Changing a nanobody against an MmcQ-like protein

The target was an MmcQ-like protein from Actinomycetota: MDADALIDYCLAKPGAYLDYPFGVDVAVVKVKAPTQSSGRIFAQVALIGGVPSATLSCDPATAVTYRQLYPGVVVRGYHCPPVQQPYFNTLPLAGDVPDDDIIELADIAYDVVVAKLPKYRQRELAEATGGTASTRP

The starting nanobody, numbered sequentially along its chain: EVQLVESGGGLVQPGGSLRLSCAASGRTDSISLMGWFRQAPGQEREFVALIRLKVGITDYSDSAKGRFTISRDNAKNTVYLQMNSLKPEDTGVYFCAARERRSIRFDYWGQGTQVTVSS

The two are predicted to dock like this:
């Protein structure tokens, strides 16, 4: 899957925005409700060893499932502190993982992060998509 | 290749306004994203604002939101940064940056334009 296409897919989600909190070389997609001052990271895209790669938030059980499905390809979060690594997967965007699985992991990443918000903020995000939601470009 | 040329920097008092311009030339049909970064002395480059050229959607850093507006000239490969309510902490060199389709890095950078906010 094209790295630019994954970034655009993530940015189409309600409340998603692009940031570079770790410098110019790591594109970070965050989500926030309209009333928040700052958001939470759900996706990161960077070159790892010269390979376009994504780091996506995930629940630990699903994260392990995908690492077992794609052994040596889907790994624990590369850019994360060791305590956070089980809650992230890092994967190449070089065709080793099918696009449908990458999209599913991106959807899970968004949903996991949004689910940690207070419910009134989750409702704000749902209302922001009430007439114009799109999950596919 | 793509060349980026910034203009519009200068000296301004706190609370003042400046408008920066970035003209893109060369093989600009491959550019998907343009934006602004800034760098104060002794600090790393900091994200300010970007515009996704295909869809016209803009994104801002927390420090820029509400005070700065990025826009694009529809007929030209030029982006603008309107900076209002300027503060001394906005002082720095402002760089225009551009990213190609299918890239994940900003491949093209201007030489920068100095913005100084002081009384």
């Amino acid at each position: 899957m094209d790295a630019d296409a994954l970034i655009d897919y993530c940015l189409a989600k309600p409340g998603a925005y692009l940031d570079y909190p770790f410098g110019v070389d790591v594109a970070v997609v965050k989500v926030k409700a309209p009333t928040q001052s700052s958001g939470r990271i759900f996706a990161q895209v960077a070159l790892i060893g010269g390979v376009p790669s994504a780091t996506l938030s995930c629940d630990p059980a699903t994260a392990v499932t995908y690492r077992q499905l794609y052994p040596g390809v889907v790994v624990r979060g590369y850019h994360c502190p060791p305590v956070q690594q089980p809650y992230f997967n890092t994967l190449p965007l070089a065709g080793d993982v099918p696009d449908d699985d990458i999209i599913e992991l991106a959807d899970i990443a968004y949903d996991v992060v949004v689910a940690k918000l207070p419910k009134y903020r989750q409702r704000e995000l749902a209302e922001a998509t009430g007439g114009t939601a799109s999950t596919r470009p | 290749e793509v060349q980026l040329v910034e203009s519009g920097g200068g000296l301004v008092q706190p609370g003042g306004s400046l408008r920066l311009s970035c003209a893109a030339s060369g093989r600009t049909d491959s550019i998907s994203l343009m934006g602004w970064f800034r760098q104060a002395p002794g600090q790393e480059r900091e994200f300010v604002a970007l515009i996704r050229l295909k869809v016209g959607i803009t994104d801002y850093s927390d420090s820029a939101k509400g005070r700065f507006t990025i826009s694009r000239d529809n007929a030209k490969n030029t982006v603008y940064l309107q900076m209002n309510s300027l503060k001394p902490e906005d002082t720095g060199v402002y760089f225009c940056a551009a990213r190609e389709r299918r890239s994940i890095r900003f491949d093209y950078w201007g030489q920068g334009t100095q913005v100084t906010v002081s009384s």

None of these binders was made or tested, and all structures and binding effects are predictions.

The first mutant was R102G+I104T, in CDR3. R102 had grazed the target's D2 and D4, while I104 sat against target A3, V45, A46, L47 and P52. Predicted affinity was lower, and the model could not place the mutant reliably. A polar threonine may suit that hydrophobic patch poorly, though glycine could also have loosened the loop.

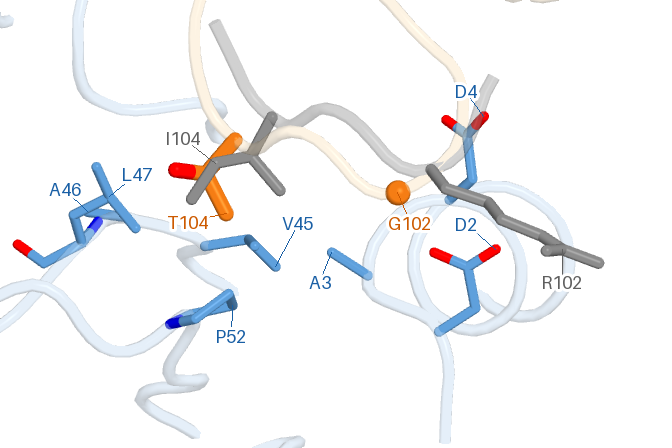
R102G+I104T near target D2, D4, L47 and P52, with old side chains gray, new ones orange and target residues blue. Only one of the repeated predictions is pictured each time, with dashes for its possible hydrogen bonds; only those that persist from model to model count as bonds in the text.

L33A+R105S+F106Y also began from the starting design. L33, in CDR1, had brushed target L18 and Y20. In CDR3, R105 had paired with target D25 and leaned on L47, and F106 had rested on target Y20. This mutant was far less likely to bind, by the model, and had no dependable pose. Lost bulk, a lost charge and an added hydroxyl were all possible causes.

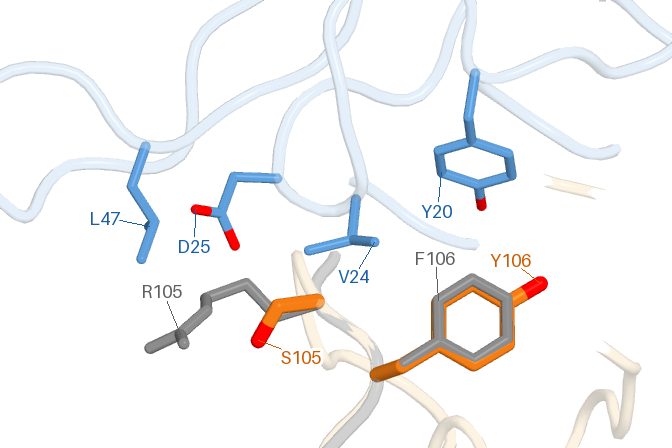
R105S and F106Y, laid onto the earlier pose, with target Y20, V24, D25 and L47.

In CDR2, L50M+R52K replaced the residues lying against target L18 and L11, respectively. The pair was computed to be strongly unfavorable, and its placement was uncertain. Both changes kept the general chemistry, so side-chain shape may matter at one or both positions.

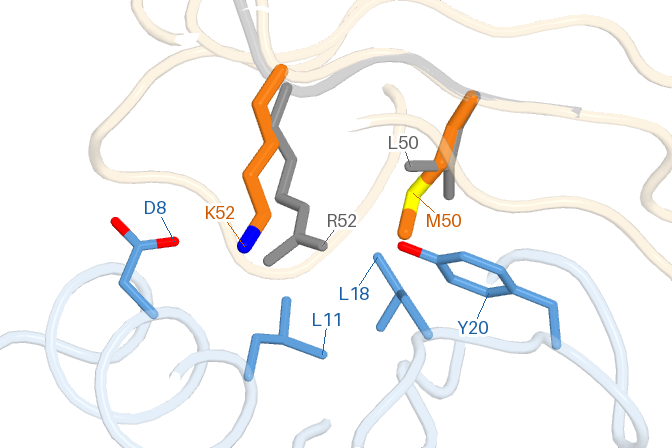
L50M+R52K, laid onto the earlier pose, with target D8, L11, L18 and Y20.

F106W enlarged the CDR3 ring that touched target Y20. Predicted affinity was much higher, and this mutant became the incumbent. The tryptophan reached target V24 as well as Y20, probably burying more nonpolar surface. Elsewhere, framework D62 gained a hydrogen bond to target Y17, a salt bridge to K30 and contact with S38.

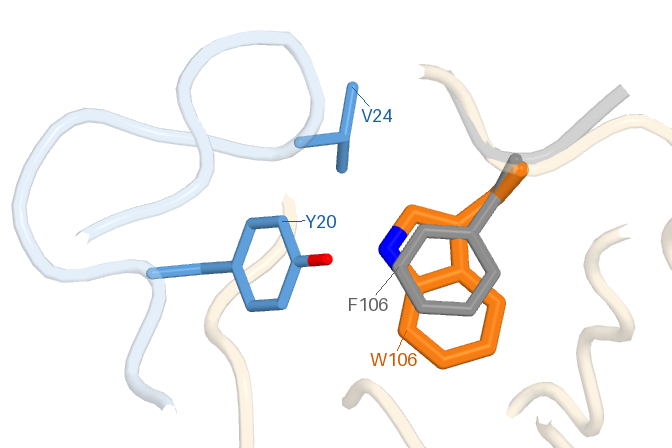
F106W beside target Y20 and V24.

I104T+W106Y altered the isoleucine on target A3, A46, L47 and P52, along with the tryptophan on Y20 and V24. The model rated it far less likely to bind than the incumbent and found no convincing pose. Each change put a hydroxyl where hydrophobic packing had been, a plausible cost at either site.

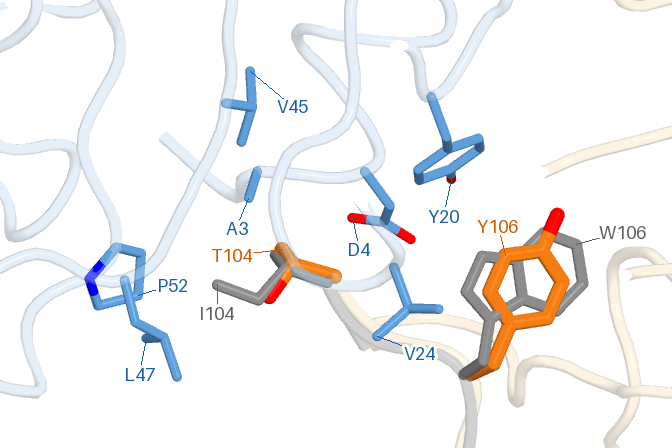
I104T+W106Y, laid onto the earlier pose, with target A3, Y20, V24, L47 and P52.

Next came I57L+R102K+I104P. I57, in CDR2, had no lasting contact. R102 now formed a salt bridge with target D2, lay against D4 and hydrogen-bonded to it through its own backbone, while I104 covered the hydrophobic patch. Predicted affinity fell sharply. L57 stayed clear, K102 only leaned on target D2, P104 missed target P52, and the binder's D62 lost its bond to Y17. Proline may have distorted the loop, but it was not tried alone.

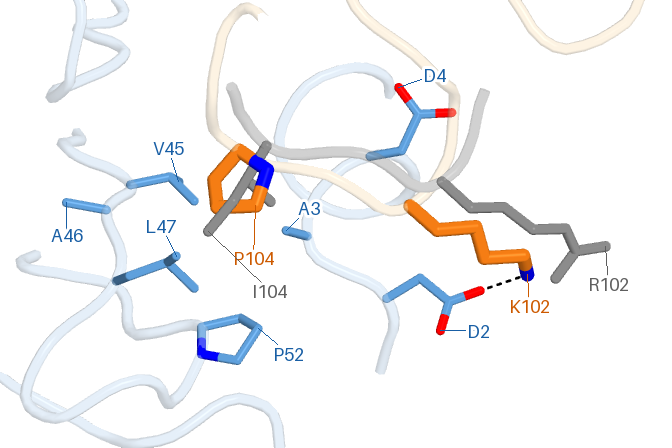
R102K and I104P with target D2, D4, A46, L47 and P52.

I104V trimmed one carbon from the side chain on target A3, A46, L47 and P52. The change was computed to be about neutral, and the incumbent stayed. Valine gave up A3 but held the rest, and framework F37 picked up target Y20. The patch apparently tolerated a slightly smaller hydrophobic group.

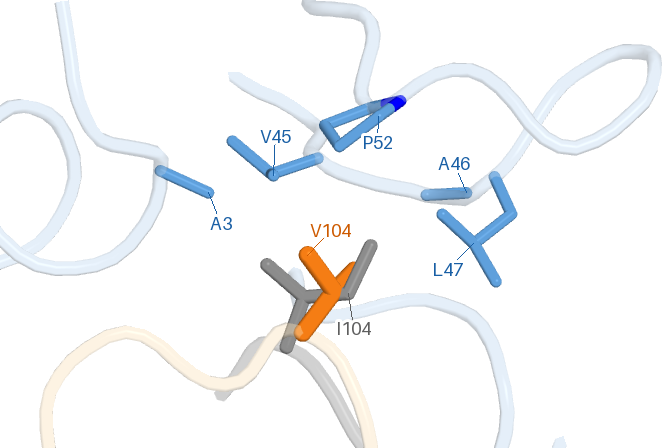
I104V with target A3, V45, A46, L47 and P52.

D59L+R102Y+W106F touched three sites. D59, in CDR2, had lain against target Y17 and L18 and hydrogen-bonded to the L18 backbone. R102 had engaged target D2 and D4, and W106 target Y20 and V24. Together the changes were computed to be highly unfavorable, leaving no reliable pose. Undoing the tryptophan probably hurt, and leucine's side chain cannot hydrogen-bond.

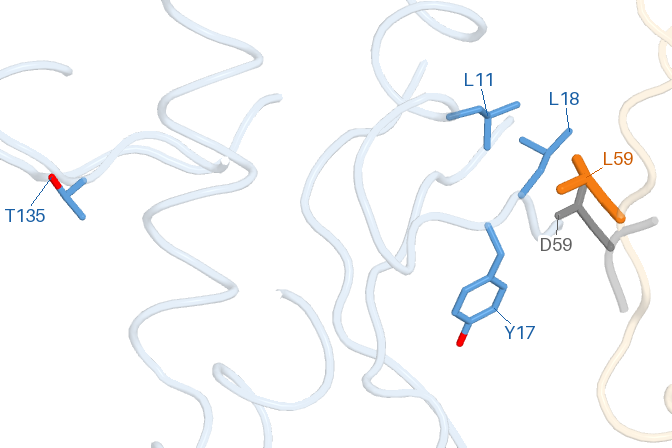
D59L with target L11, Y17, L18 and T135.

D59F+R102H kept the tryptophan but replaced the binder's links to the target's L18 backbone and D2. By the model, binding was much less likely, and the position of the nanobody was unresolved. Phenylalanine has no polar group and histidine is mostly uncharged, so both links may have failed.

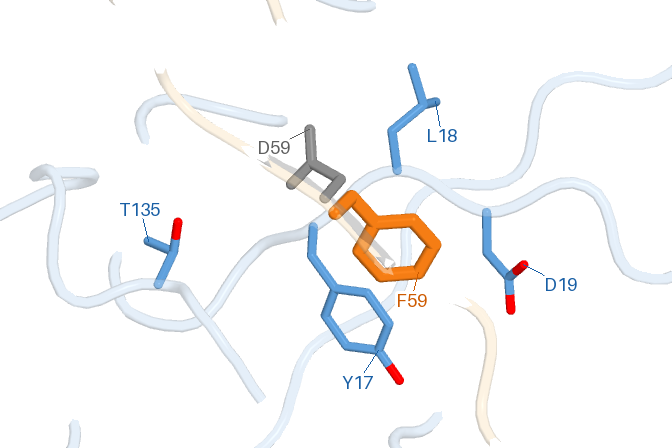
D59F, laid onto the earlier pose, with target Y17, L18, D19 and T135.

In R52Y+R101N, the first arginine had rested on target L11 and the second, in CDR3, had only skimmed target D4. Predicted affinity dropped steeply, with no trustworthy pose. Removing positive charge near an acidic stretch of the target may have contributed, as may fitting a rigid ring against L11.

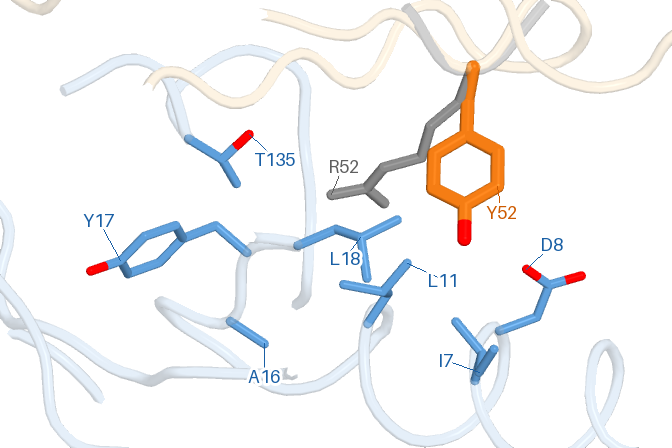
R52Y, laid onto the earlier pose, with target I7, D8, L11 and L18.

R52Y+R99S+R102K again changed the contact with target L11, this time with CDR3 residue R99, which lightly met target D4, I7 and Y20, and R102, the partner of D2. It too was far less likely to bind, by the model, and could not be placed with confidence. The recurring R52Y was a suspect, though each mutant carrying it also lost a positive charge in CDR3.

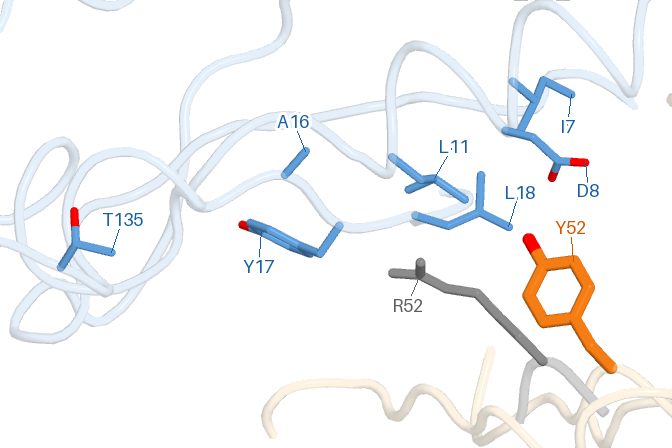
R52Y with target I7, D8, L11 and L18.

L50I+T58N changed two CDR2 residues. L50 had spanned target L18 and Y20, and T58 had grazed target T135 and R136. The result was computed to be very unfavorable. I50 touched only L18, N58 made no stable contact, and the binder's D62 moved away from target Y17, K30 and the like-charged D19. Isoleucine's different branching may have kept it from Y20.

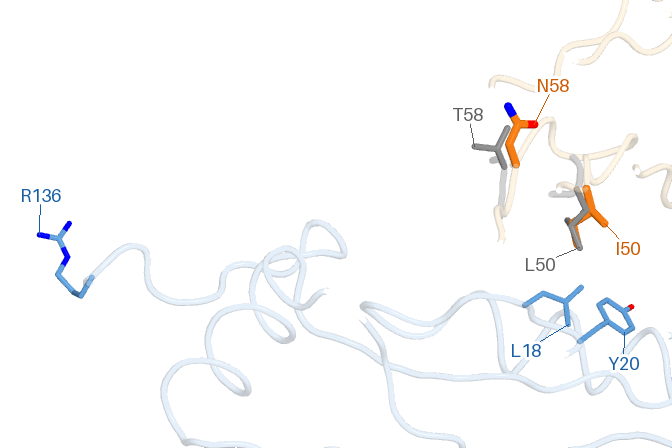
L50I+T58N with target L18, Y20 and R136.

D59S shortened the residue lying along target Y17 and L18. Predicted affinity was lower. Serine kept the hydrogen bond to the L18 backbone but lost the packing, and the binder's D62 let go of Y17. New contacts from binder F37 to target Y20 and binder R52 to target D8 did not compensate. Aspartate's fit therefore seemed to matter beyond its hydrogen bond.

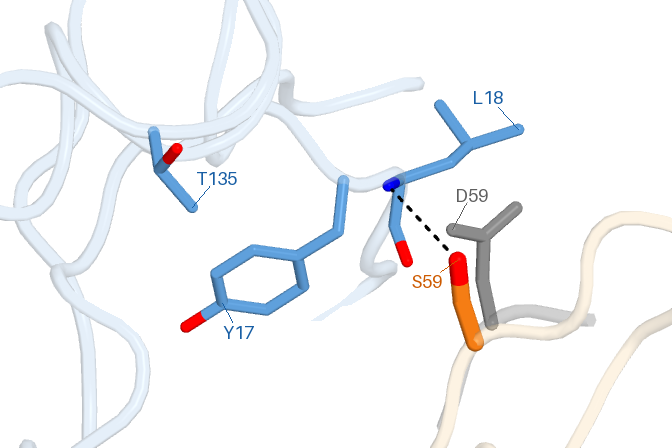
D59S with target Y17, L18 and T135.

I57K+D59W combined a position that had no steady partner with that same contact on target Y17 and L18. The model judged binding far less likely and settled on no clear pose. Tryptophan may have been too bulky beside the target strand, although the added lysine could share the blame.

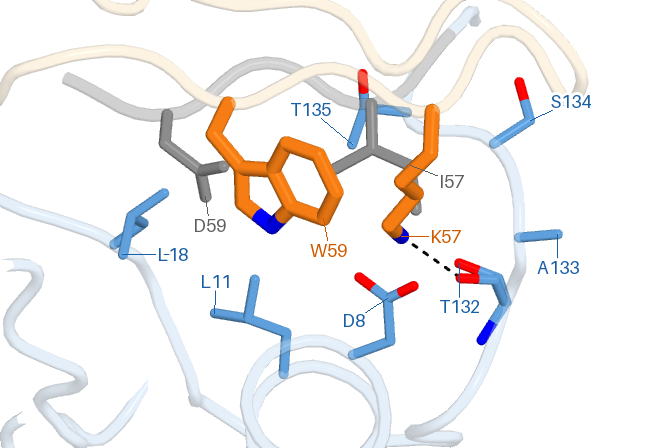
I57K+D59W with target D8, L11, L18 and T135.

L50M+T58G revisited the leucine on target L18 and Y20 and the threonine near T135 and R136. Predicted affinity was much lower. M50 reached only L18, G58 had no steady contact, and the salt bridge from binder D62 to target K30 disappeared. Binder W106 gained a hydrogen bond to target Y20, and R102 packed against D2. As with isoleucine, losing Y20 from position 50 may have mattered, but position 58 changed both times.

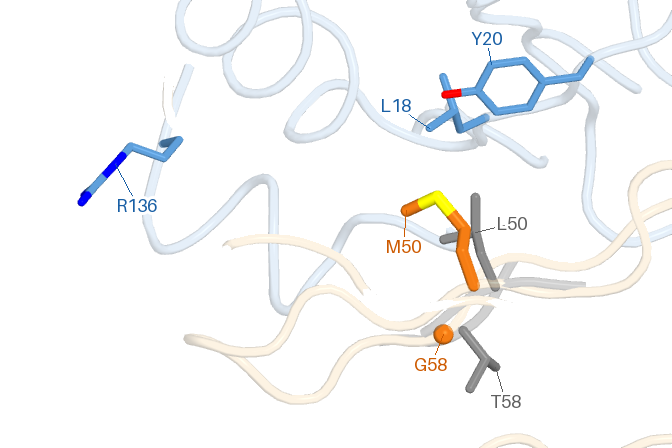
L50M+T58G with target L18, Y20 and R136.

R102K+I104L made conservative changes to the residues on target D2 and D4 and on the hydrophobic patch. Predicted affinity was essentially unchanged, so the incumbent remained. K102 kept the backbone bond to D4 without the D2 salt bridge, and L104 traded target A46 for V45. Leucine, like valine, appeared to suit the patch.

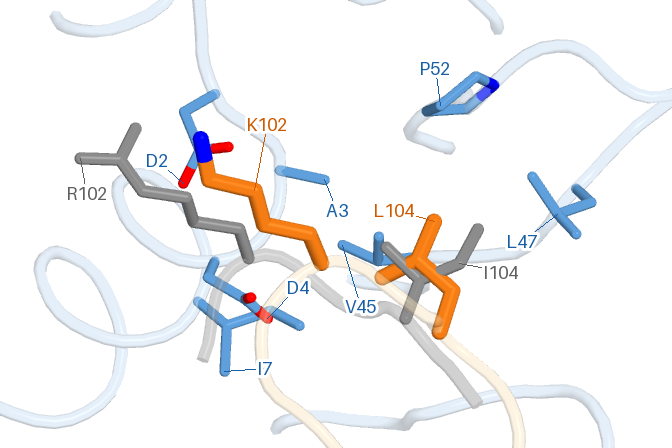
R102K+I104L with target D2, D4, V45, L47 and P52.

E100R+R102K reversed the charge of a CDR3 residue with no steady contact and again replaced the partner of target D2 and D4. The pair was computed to be favorable and became the incumbent. K102 packed and formed a salt bridge with D2 and kept the backbone bond to D4, while R100 found no lasting partner. The contacts hardly explain the gain, but a more positive loop may be drawn to these aspartates.

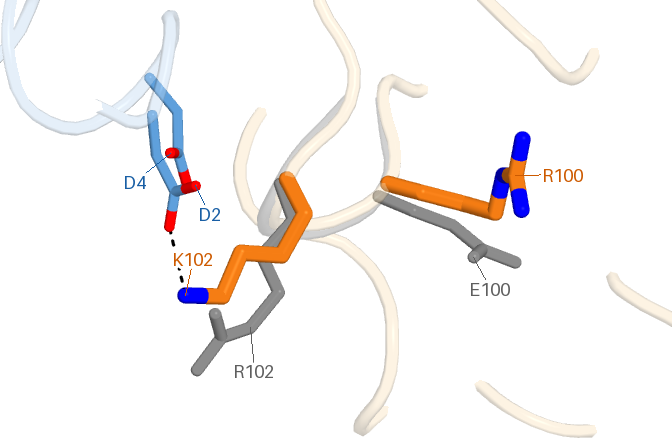
E100R+R102K with target D2 and D4.

S32Y+L53W+V55S changed one CDR1 and two CDR2 residues, none in steady contact with the target. This mutant was more likely to bind, by the model, and took over as incumbent. Y32 lay against target D4 and D8, hydrogen-bonding to the D4 backbone and to D8, whereas W53 and S55 stayed unengaged. Binder L33 gained packing on target L18, L50 on Y20, and D59 a bond to the L18 backbone, while D62 lost target Y17 and I104 lost A3. Tyrosine's reach and hydroxyl offer the likeliest explanation, though it was never isolated.

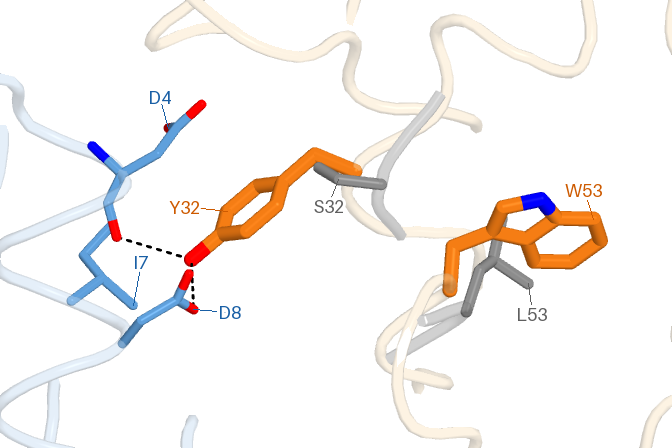
S32Y and L53W with target D4, I7 and D8.

The best design overall carried S32Y+L53W+V55S+E100R+R102K+F106W. Its predicted affinity was far higher than at the start, and its interface was modelled with confidence: EVQLVESGGGLVQPGGSLRLSCAASGRTDSIYLMGWFRQAPGQEREFVALIRWKSGITDYSDSAKGRFTISRDNAKNTVYLQMNSLKPEDTGVYFCAARRRKSIRWDYWGQGTQVTVSS

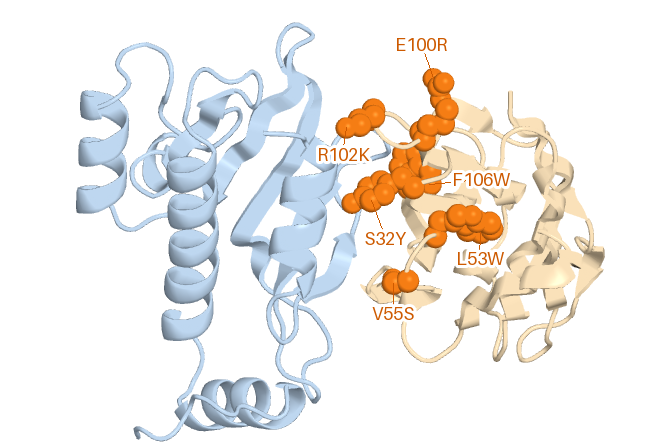
The final complex, with the target pale blue, the binder pale orange and side chains that differ from the start as orange spheres.

Against this target, the predictions favored hydrophobic cover for L18, Y20 and V24. Tryptophan at binder position 106 was the clearest gain, alongside L33, L50 and framework F37, F47 and W109. On target A46, L47 and P52, they favored an aliphatic residue at binder position 104, where isoleucine, valine and leucine all appeared acceptable. Along target Y17 and L18, they favored aspartate at binder position 59, providing both packing and a bond to the backbone. Near the acidic D2, D4 and D8, they favored a positive CDR3, with R99 and K102 forming salt bridges, and probably tyrosine at position 32.

The predictions argued against shrinking binder D59. Less certainly, because these changes came in combinations, they disfavored large hydrophobic groups at 59, threonine or proline at 104, tyrosine at 106, removing positive charge from CDR3, and replacing L50 or the R52 that rested on target L11.